The target is a LytTr DNA-binding domain-containing protein from Mucilaginibacter, possibly just one domain of it.

Target sequence: MKQLLNFGTDFSLGAEPDNKKIRLVIYKKDLELVCRKTTLMEIKRFLDSTEEKLFKGRLQLLKDHDHILIKAKNEVAGITTRQALYNYLASVS

Starting nanobody, numbered sequentially like the target: QVQLQESGGGLVQAGGSLRLSCAASAASFGIAAAGWYRQAPGKERAAAAAALQRGRTYAADSVKGRFTISRDNAKNTVYLQMNSLKPEDTAVYYCAANDAARPGWAYWGQGTQVTVSS

In silico complex, binder last:
């Protein structure tokens, strides 16, 4: 059952399990805008570290303490917290 | 309950400057992260700038170098300094805030009109 993390904008974040990986997707008005294959472990390491940026492509996560700004194709998709992203990813795994 | 209030909008000629302010209605409300969004006629609302909890900022490519977001934590107020304004910057500007308790932009202002004449 698919569940999305909403940002209070036209954008939302989805995660689709795929074997040992996940496919992160940013939707705009319910249409897929960008995606990135990664692992839950890679995201968790990022969230637990002092690193400020994850991913370099069209989907980027920019961390400042407990806040994560999500960029998709040079647009701000939204903002979330470390804990909310943890909780969302746990719920879809 | 908590309301965000924008001010400082108006009519300005191209090349001019404006400074927008966004203040929370309750003194006890802490703005953890803030964003300025804008919606031009016939366009979708989009982020222009954002400031995160520890001072990291973002500006959209269309306004980089011209718009600067800043905060005055003592006044619980967020600002958008807009320089070198262009007619394309004409839009309603909205302040948005996150309080660190939940994901997303949970709080929004009513908007302030900025009109840039050529």
């Amino acid at each position: 059952m698919k569940q999305l993390l909403n940002f209070g904008t036209d954008f939302s974040l989805g995660a689709e399990p795929d074997n040992k990986k996940i496919r992160l997707v940013i939707y705009k008005k319910d249409l897929e805008l960008v995606c990135r294959k990664t692992t839950l472990m890679e995201i968790k390491r990022f969230l637990d570290s002092t690193e400020e940026k994850l991913f370099k492509g069209r989907l980027q996560l920019l961390k400042d303490h407990d806040h994560i700004l999500i960029k998709a194709k040079n647009e701000v998709a939204g903002i979330t917290t470390r804990q909310a992203l943890y909780n969302y990813l746990a719920s879809v795994s | 309950q908590v309301q965000l209030q924008e001010s400082g909008g108006g009519l300005v000629q191209a090349g001019g400057s404006l400074r927008l302010s966004c203040a929370a209605s309750a003194a006890s409300f802490g703005i953890a992260a803030a964003g300025w969004y804008r919606q031009a006629p016939g366009k979708e609302r989009a982020a222009a700038a954002a400031a995160l909890q520890r001072g990291r900022t973002y500006a959209a490519d269309s306004v980089k170098g011209r718009f600067t977001i800043s905060r005055d934590n003592a006044k619980n107020t967020v600002y958008l300094q807009m320089n070198s304004l262009k007619p394309e910057d004409t839009a309603v500007y909205y302040c948005a805030a996150n309080d660190a308790a939940r994901p997303g932009w949970a709080y929004w202002g009513q908007g302030t009109q900025v009109t840039v004449s050529s």

All structures and binding effects here are predictions from computer models, not measurements.

## Trial 1: N98→D

Q: Does N98→D, in the binder's CDR3 loop, favour or disfavour binding?

A: It is predicted to disfavour binding, so the starting design remains the incumbent, the best so far. Both side chains hydrogen-bond to the target's H67, so the contacts leave the loss unexplained. Aspartate's negative charge may be costly here.

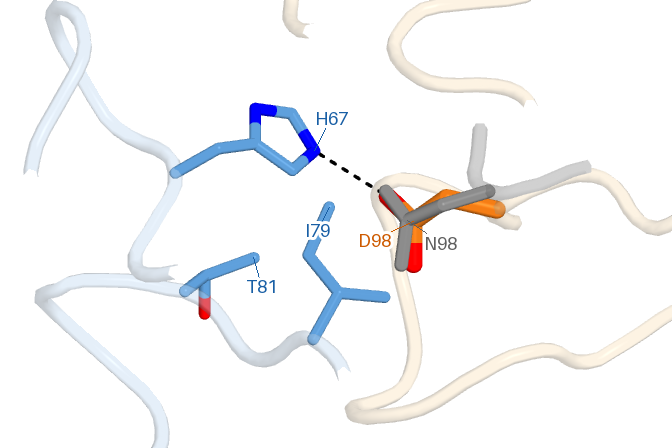
N98→D near target H67, I79 and T81, with the old side chain gray, the new one orange and target residues blue. The close-ups each come from a single predicted structure, whose polar contacts are dashed; only those that persist from model to model count as bonds in the text.

## Trial 2: W105→Y

Q: What is the predicted effect of the CDR3 swap W105→Y on binding?

A: Negative, and the incumbent stays. Like tryptophan, tyrosine rests against target I79 and forms a backbone hydrogen bond with target F7. However, binder N98 loses its bond to target H67. The smaller ring may support the loop less well.

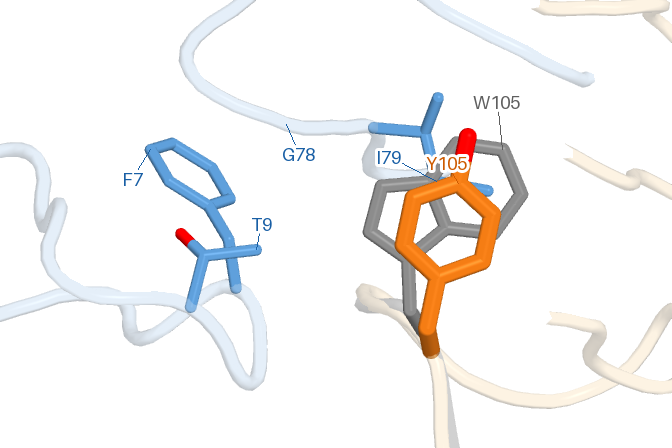
W105→Y with target F7, T9, G78 and I79.

## Trial 3: W105→F

Q: Is W105→F likely to strengthen binding?

A: No, it is predicted to weaken it, so tryptophan stays. Phenylalanine preserves the contacts with target F7 and I79, but binder P103 slips off target L5. With or without a hydroxyl, a single ring seems a poor substitute for tryptophan's broad surface.

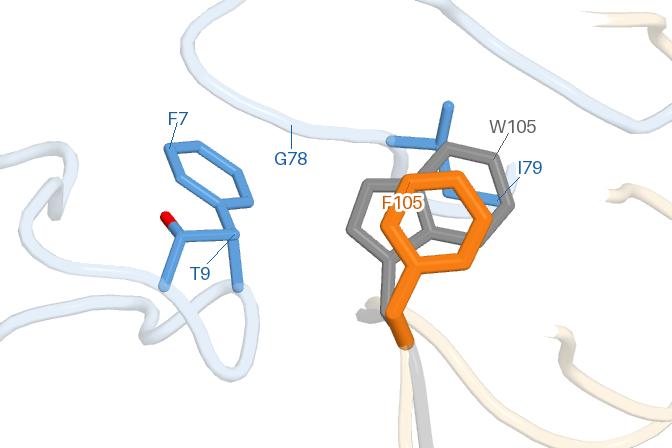
W105→F with target F7, T9, G78 and I79.

## Trial 4: G104→L

Q: If I may ask, does G104→L in CDR3 reduce the binder's hold on the target?

A: Yes, the predicted hold is greatly reduced, and the swap is dropped. Glycine's backbone hydrogen-bonds to that of target I79, whereas the leucine variant cannot be placed reliably on the target. Such a close approach may leave no room for a side chain.

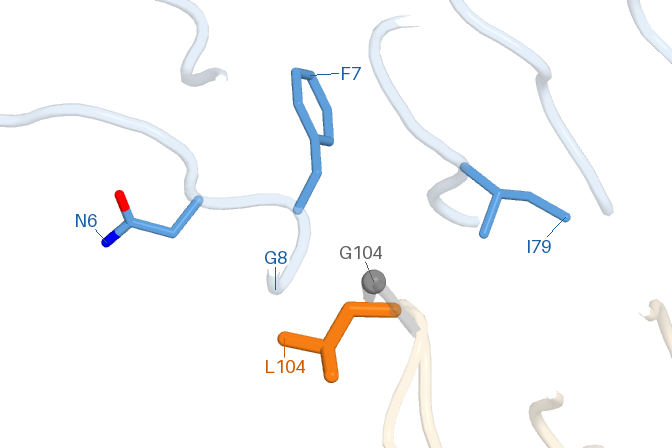
G104→L with target N6, F7, G8 and I79.

## Trial 5: A100→L

Q: With A100→L in CDR3, is predicted binding stronger or weaker?

A: Stronger, and this variant becomes the incumbent. Alanine only grazes target H67 and T81, while leucine reaches far enough to lie against H67. Binder Q53 also gains contact with target H65 and hydrogen bonds to D66 and H67. Covering the histidine ring probably helps this whole patch settle.

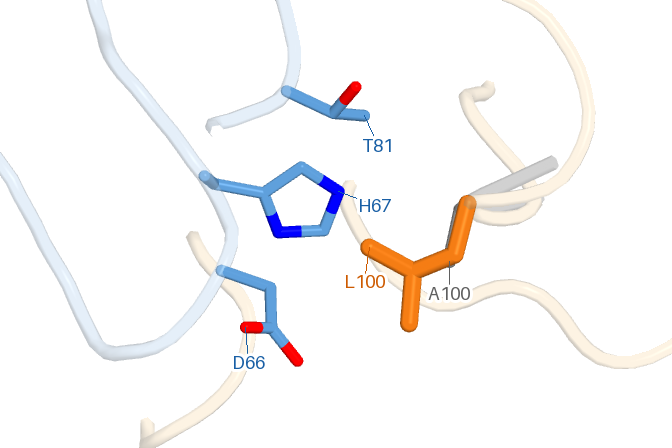
A100→L with target D66, H67 and T81.

## Trial 6: R56→G

Q: Does R56→G, in the binder's CDR2 loop, favour or disfavour binding?

A: It disfavours predicted binding and is discarded. Arginine forms a salt bridge with target E52, hydrogen-bonds to the backbones of E52 and K63, and leans on D64. Glycine retains only the backbone bond to D64, and binder D61 and W108 also lose contacts. Lost packing, lost polar contacts or a floppier loop could each contribute.

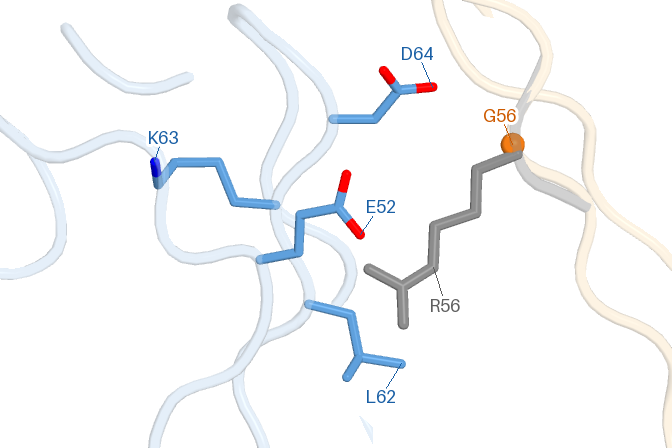
R56→G with target E52, L62, K63 and D64.

## Trial 7: Q53→S

Q: What is the predicted effect of Q53→S in CDR2?

A: Neutral, so the incumbent keeps glutamine. Q53 touches the target from D64 through H67, while serine just hydrogen-bonds to H67. Binder L52 gains packing against target I79, and binder N98 against H67, though some other contacts disappear. These shifts may offset one another, and glutamine's many contacts appear dispensable.

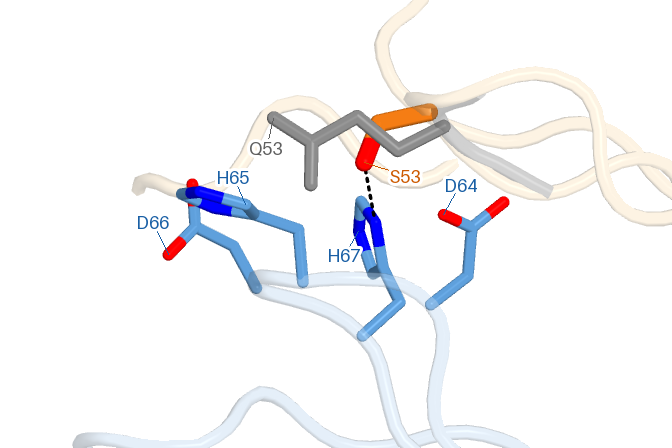
Q53→S with target D64, H65, D66 and H67.

## Trial 8: L100→S

Q: Is L100→S in CDR3 likely to strengthen binding?

A: No, the model suggests it weakens it, and leucine stays. Serine merely brushes target H67 and T81, as alanine did, and the contacts that binder Q53 gained with leucine vanish. This position seems to need enough length to reach the histidine.

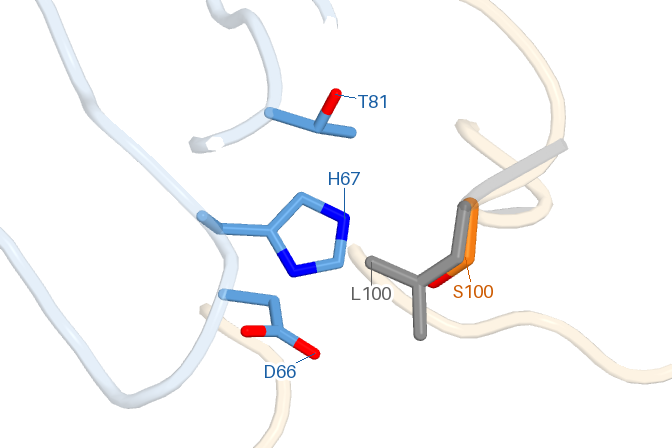
L100→S with target D66, H67 and T81.

## Trial 9: L100→Q

Q: Does L100→Q loosen the binder's hold?

A: Yes, the computed hold is looser, so the incumbent stands. Glutamine still lies against target H67 and adds a hydrogen bond to D66, but binder Q53 loses its backbone bond to H67 and binder W108 leaves target T9. Length alone seems insufficient. A polar amide must shed water to pack, and the new bond may not repay that cost.

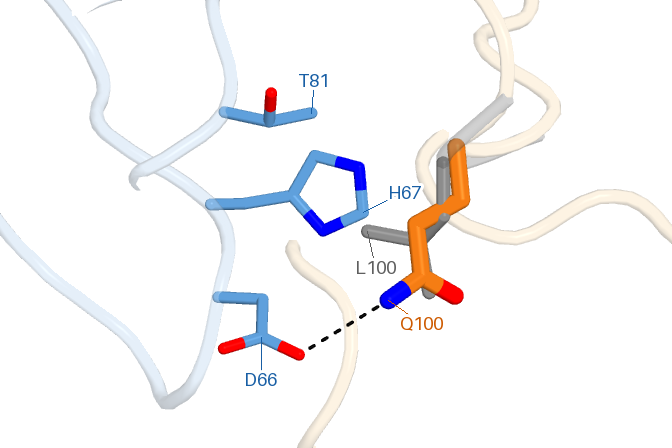
L100→Q with target D66, H67 and T81.

## Trial 10: L52→W

Q: Pick the word for predicted binding with L52→W in CDR2: stronger or weaker?

A: Weaker, by a wide margin, so leucine is retained. Leucine nestles against target D64 and L69, and tryptophan touches L62 as well. Yet neighbouring binder Q53 loses contacts with target H65, D66 and H67. The bulky ring probably pushes the loop out of position.

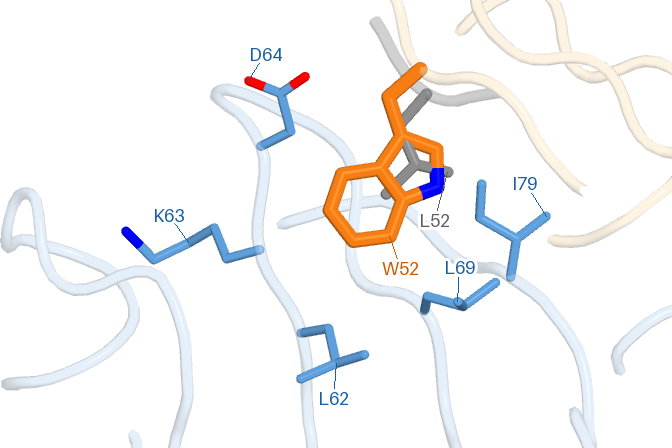
L52→W with target L62, K63, D64, L69 and I79.

## Trial 11: R56→Y

Q: Does R56→Y in CDR2 favour or disfavour binding?

A: It favours binding in the model and joins L100 in the new incumbent. Tyrosine gives up arginine's links to target E52 and K63, but keeps both the packing and the backbone bond at D64. Binder L52 gains contact with target I79, while binder Y58 and W108 lose touch with target K71 and T9, respectively. Taken with the glycine result, this suggests that covering D64 matters more than the salt bridge.

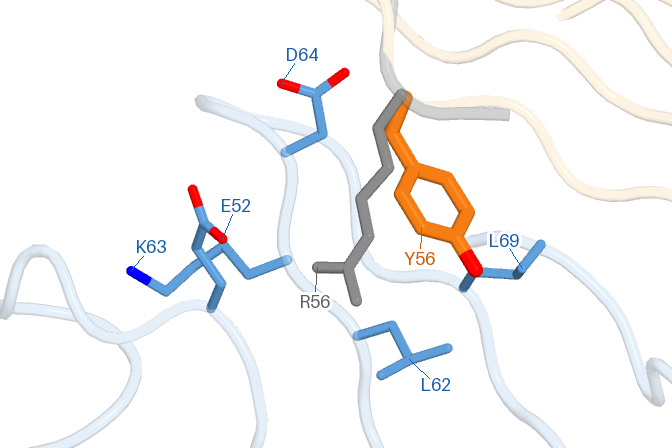
R56→Y with target E52, L62, K63, D64 and L69.

## Trial 12: N98→F

Q: How does N98→F in CDR3 affect predicted binding?

A: Negatively, and severely so, leaving the incumbent in place. Asparagine hydrogen-bonds to target H67, but with phenylalanine no trustworthy bound arrangement emerges. The ring cannot make that bond and is probably too large for the space.

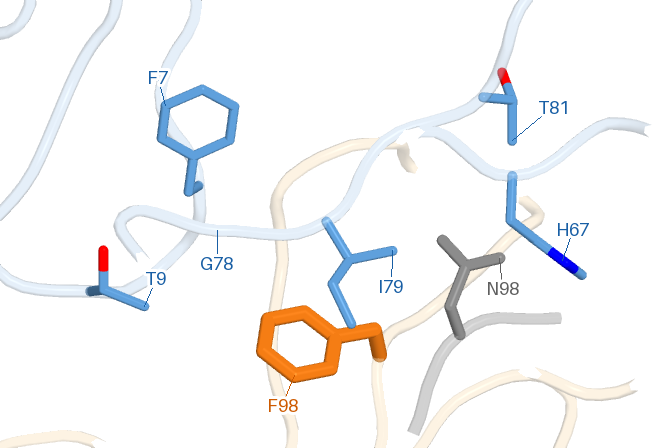
N98→F with target F7, T9, H67, G78, I79 and T81.

## Trial 13: L100→M

Q: Is L100→M likely to strengthen binding?

A: No, it is predicted to be about neutral, and leucine is kept. Methionine covers target D66 and H67, as leucine now does, and extends to T81, while binder Q53 loses its backbone bond to target D64. Either sizeable nonpolar side chain appears to suit this spot.

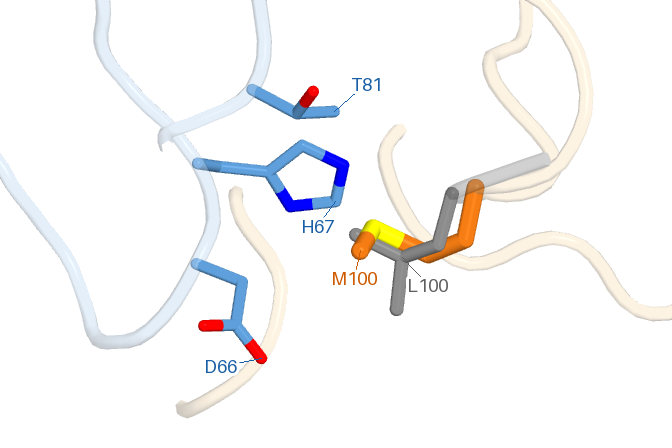
L100→M with target D66, H67 and T81.

## Trial 14: N98→S

Q: May I ask whether N98→S reduces the binder's hold?

A: Yes, the modelled hold is reduced, so asparagine stays. Serine also hydrogen-bonds to target H67, but the surroundings shift. Binder R54 and Y58 gain packing, while binder Y37, L52 and Q53 lose contacts with target T9, H67 and D64, respectively. As with aspartate, the bond alone is not enough, and asparagine's size and neutrality may both matter.

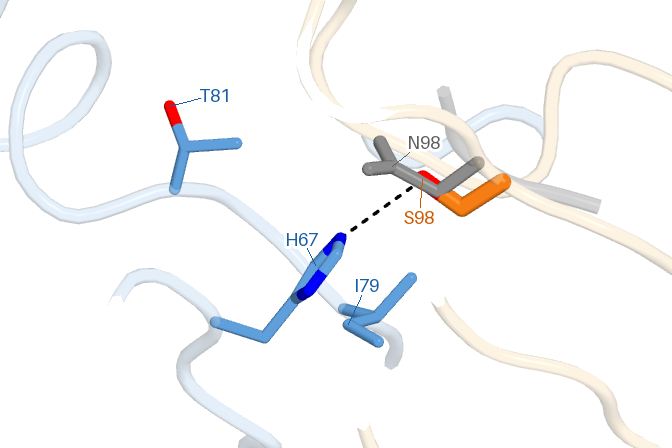
N98→S with target H67, I79 and T81.

## Trial 15: W105→F

Q: With L100 and Y56 now in the binder, does W105→F make predicted binding stronger or weaker?

A: Much weaker, and the incumbent is unchanged. Phenylalanine again keeps the contacts with target F7 and I79. This time binder G104 and L52 lose their contacts with I79, and binder Y58 leaves target L69. Tryptophan may help seat both CDR3 and CDR2.

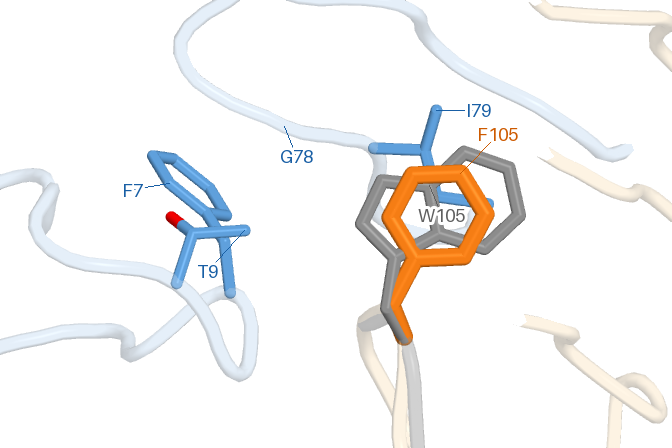
W105→F with target F7, T9, G78 and I79.

## Trial 16: G104→P

Q: Does G104→P in CDR3 favour or disfavour binding?

A: It strongly disfavours predicted binding, so glycine remains. Where glycine pairs with the backbone of target I79, proline yields no credible model of the complex. Proline lacks a backbone NH and restricts the loop's shape. Like the leucine result, this points to a need for glycine's small size or flexibility.

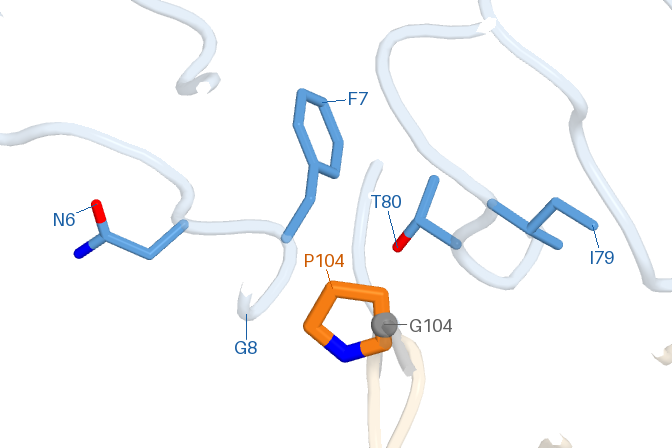
G104→P with target N6, F7, G8, I79 and T80.

## Trial 17: R54→S

Q: What is the predicted effect of R54→S in CDR2?

A: Negative, and the swap is set aside. Serine keeps arginine's backbone bond to target D64 and its packing against H65, and adds hydrogen bonds to both. However, binder G55 and Y56 lose their backbone bonds to D64, and binder L52 leaves target H67. The local gains seem to cost the loop its wider fit.

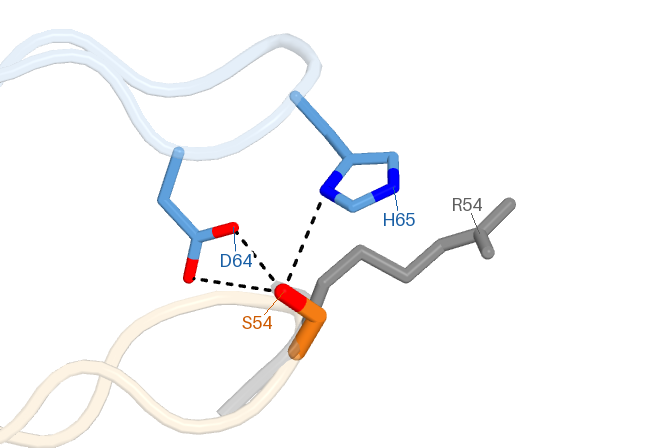
R54→S with target D64 and H65.

## What this target wants

The best design carries A100→L and R56→Y. It is predicted to bind far better than the starting design, with moderate confidence in the modelled interface.

Final sequence: QVQLQESGGGLVQAGGSLRLSCAASAASFGIAAAGWYRQAPGKERAAAAAALQRGYTYAADSVKGRFTISRDNAKNTVYLQMNSLKPEDTAVYYCAANDLARPGWAYWGQGTQVTVSS

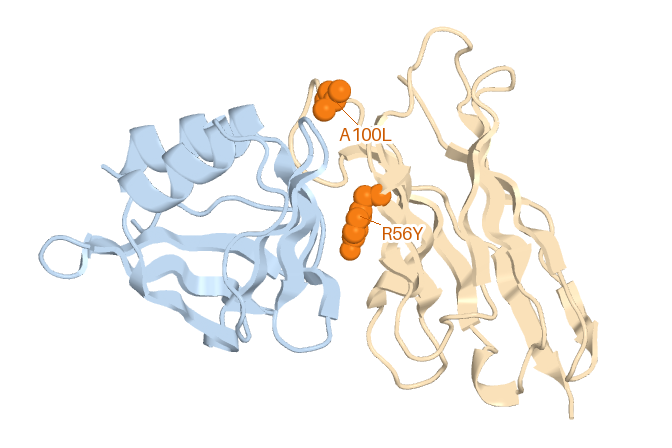
The final complex, with the target pale blue, the binder pale orange and the side chains changed from the start as orange spheres.

In the models, the binder's CDR2 and CDR3 carry most of the interface. Around target H67, the predictions favour asparagine at binder position 98 and a sizeable nonpolar residue, leucine or methionine, at 100. At target F7 and I79, they favour glycine at 104 and tryptophan at 105, which pair backbone to backbone with the target.

Along target D64 to L69, they favour leucine at binder position 52, arginine at 54 and tyrosine at 56, with the CDR2 backbone bonded to D64. Position 53 accepts glutamine or serine. Binder E44 forms salt bridges with target K28 and K29, and binder Y58 rests on target L69 and V76, but neither position is tested.

The predictions argue against large rings at 52 or 98, replacing G104, shrinking W105, stripping the side chain from 56, and small or polar residues at 100. An added hydrogen bond is not expected to help if neighbouring residues lose their fit.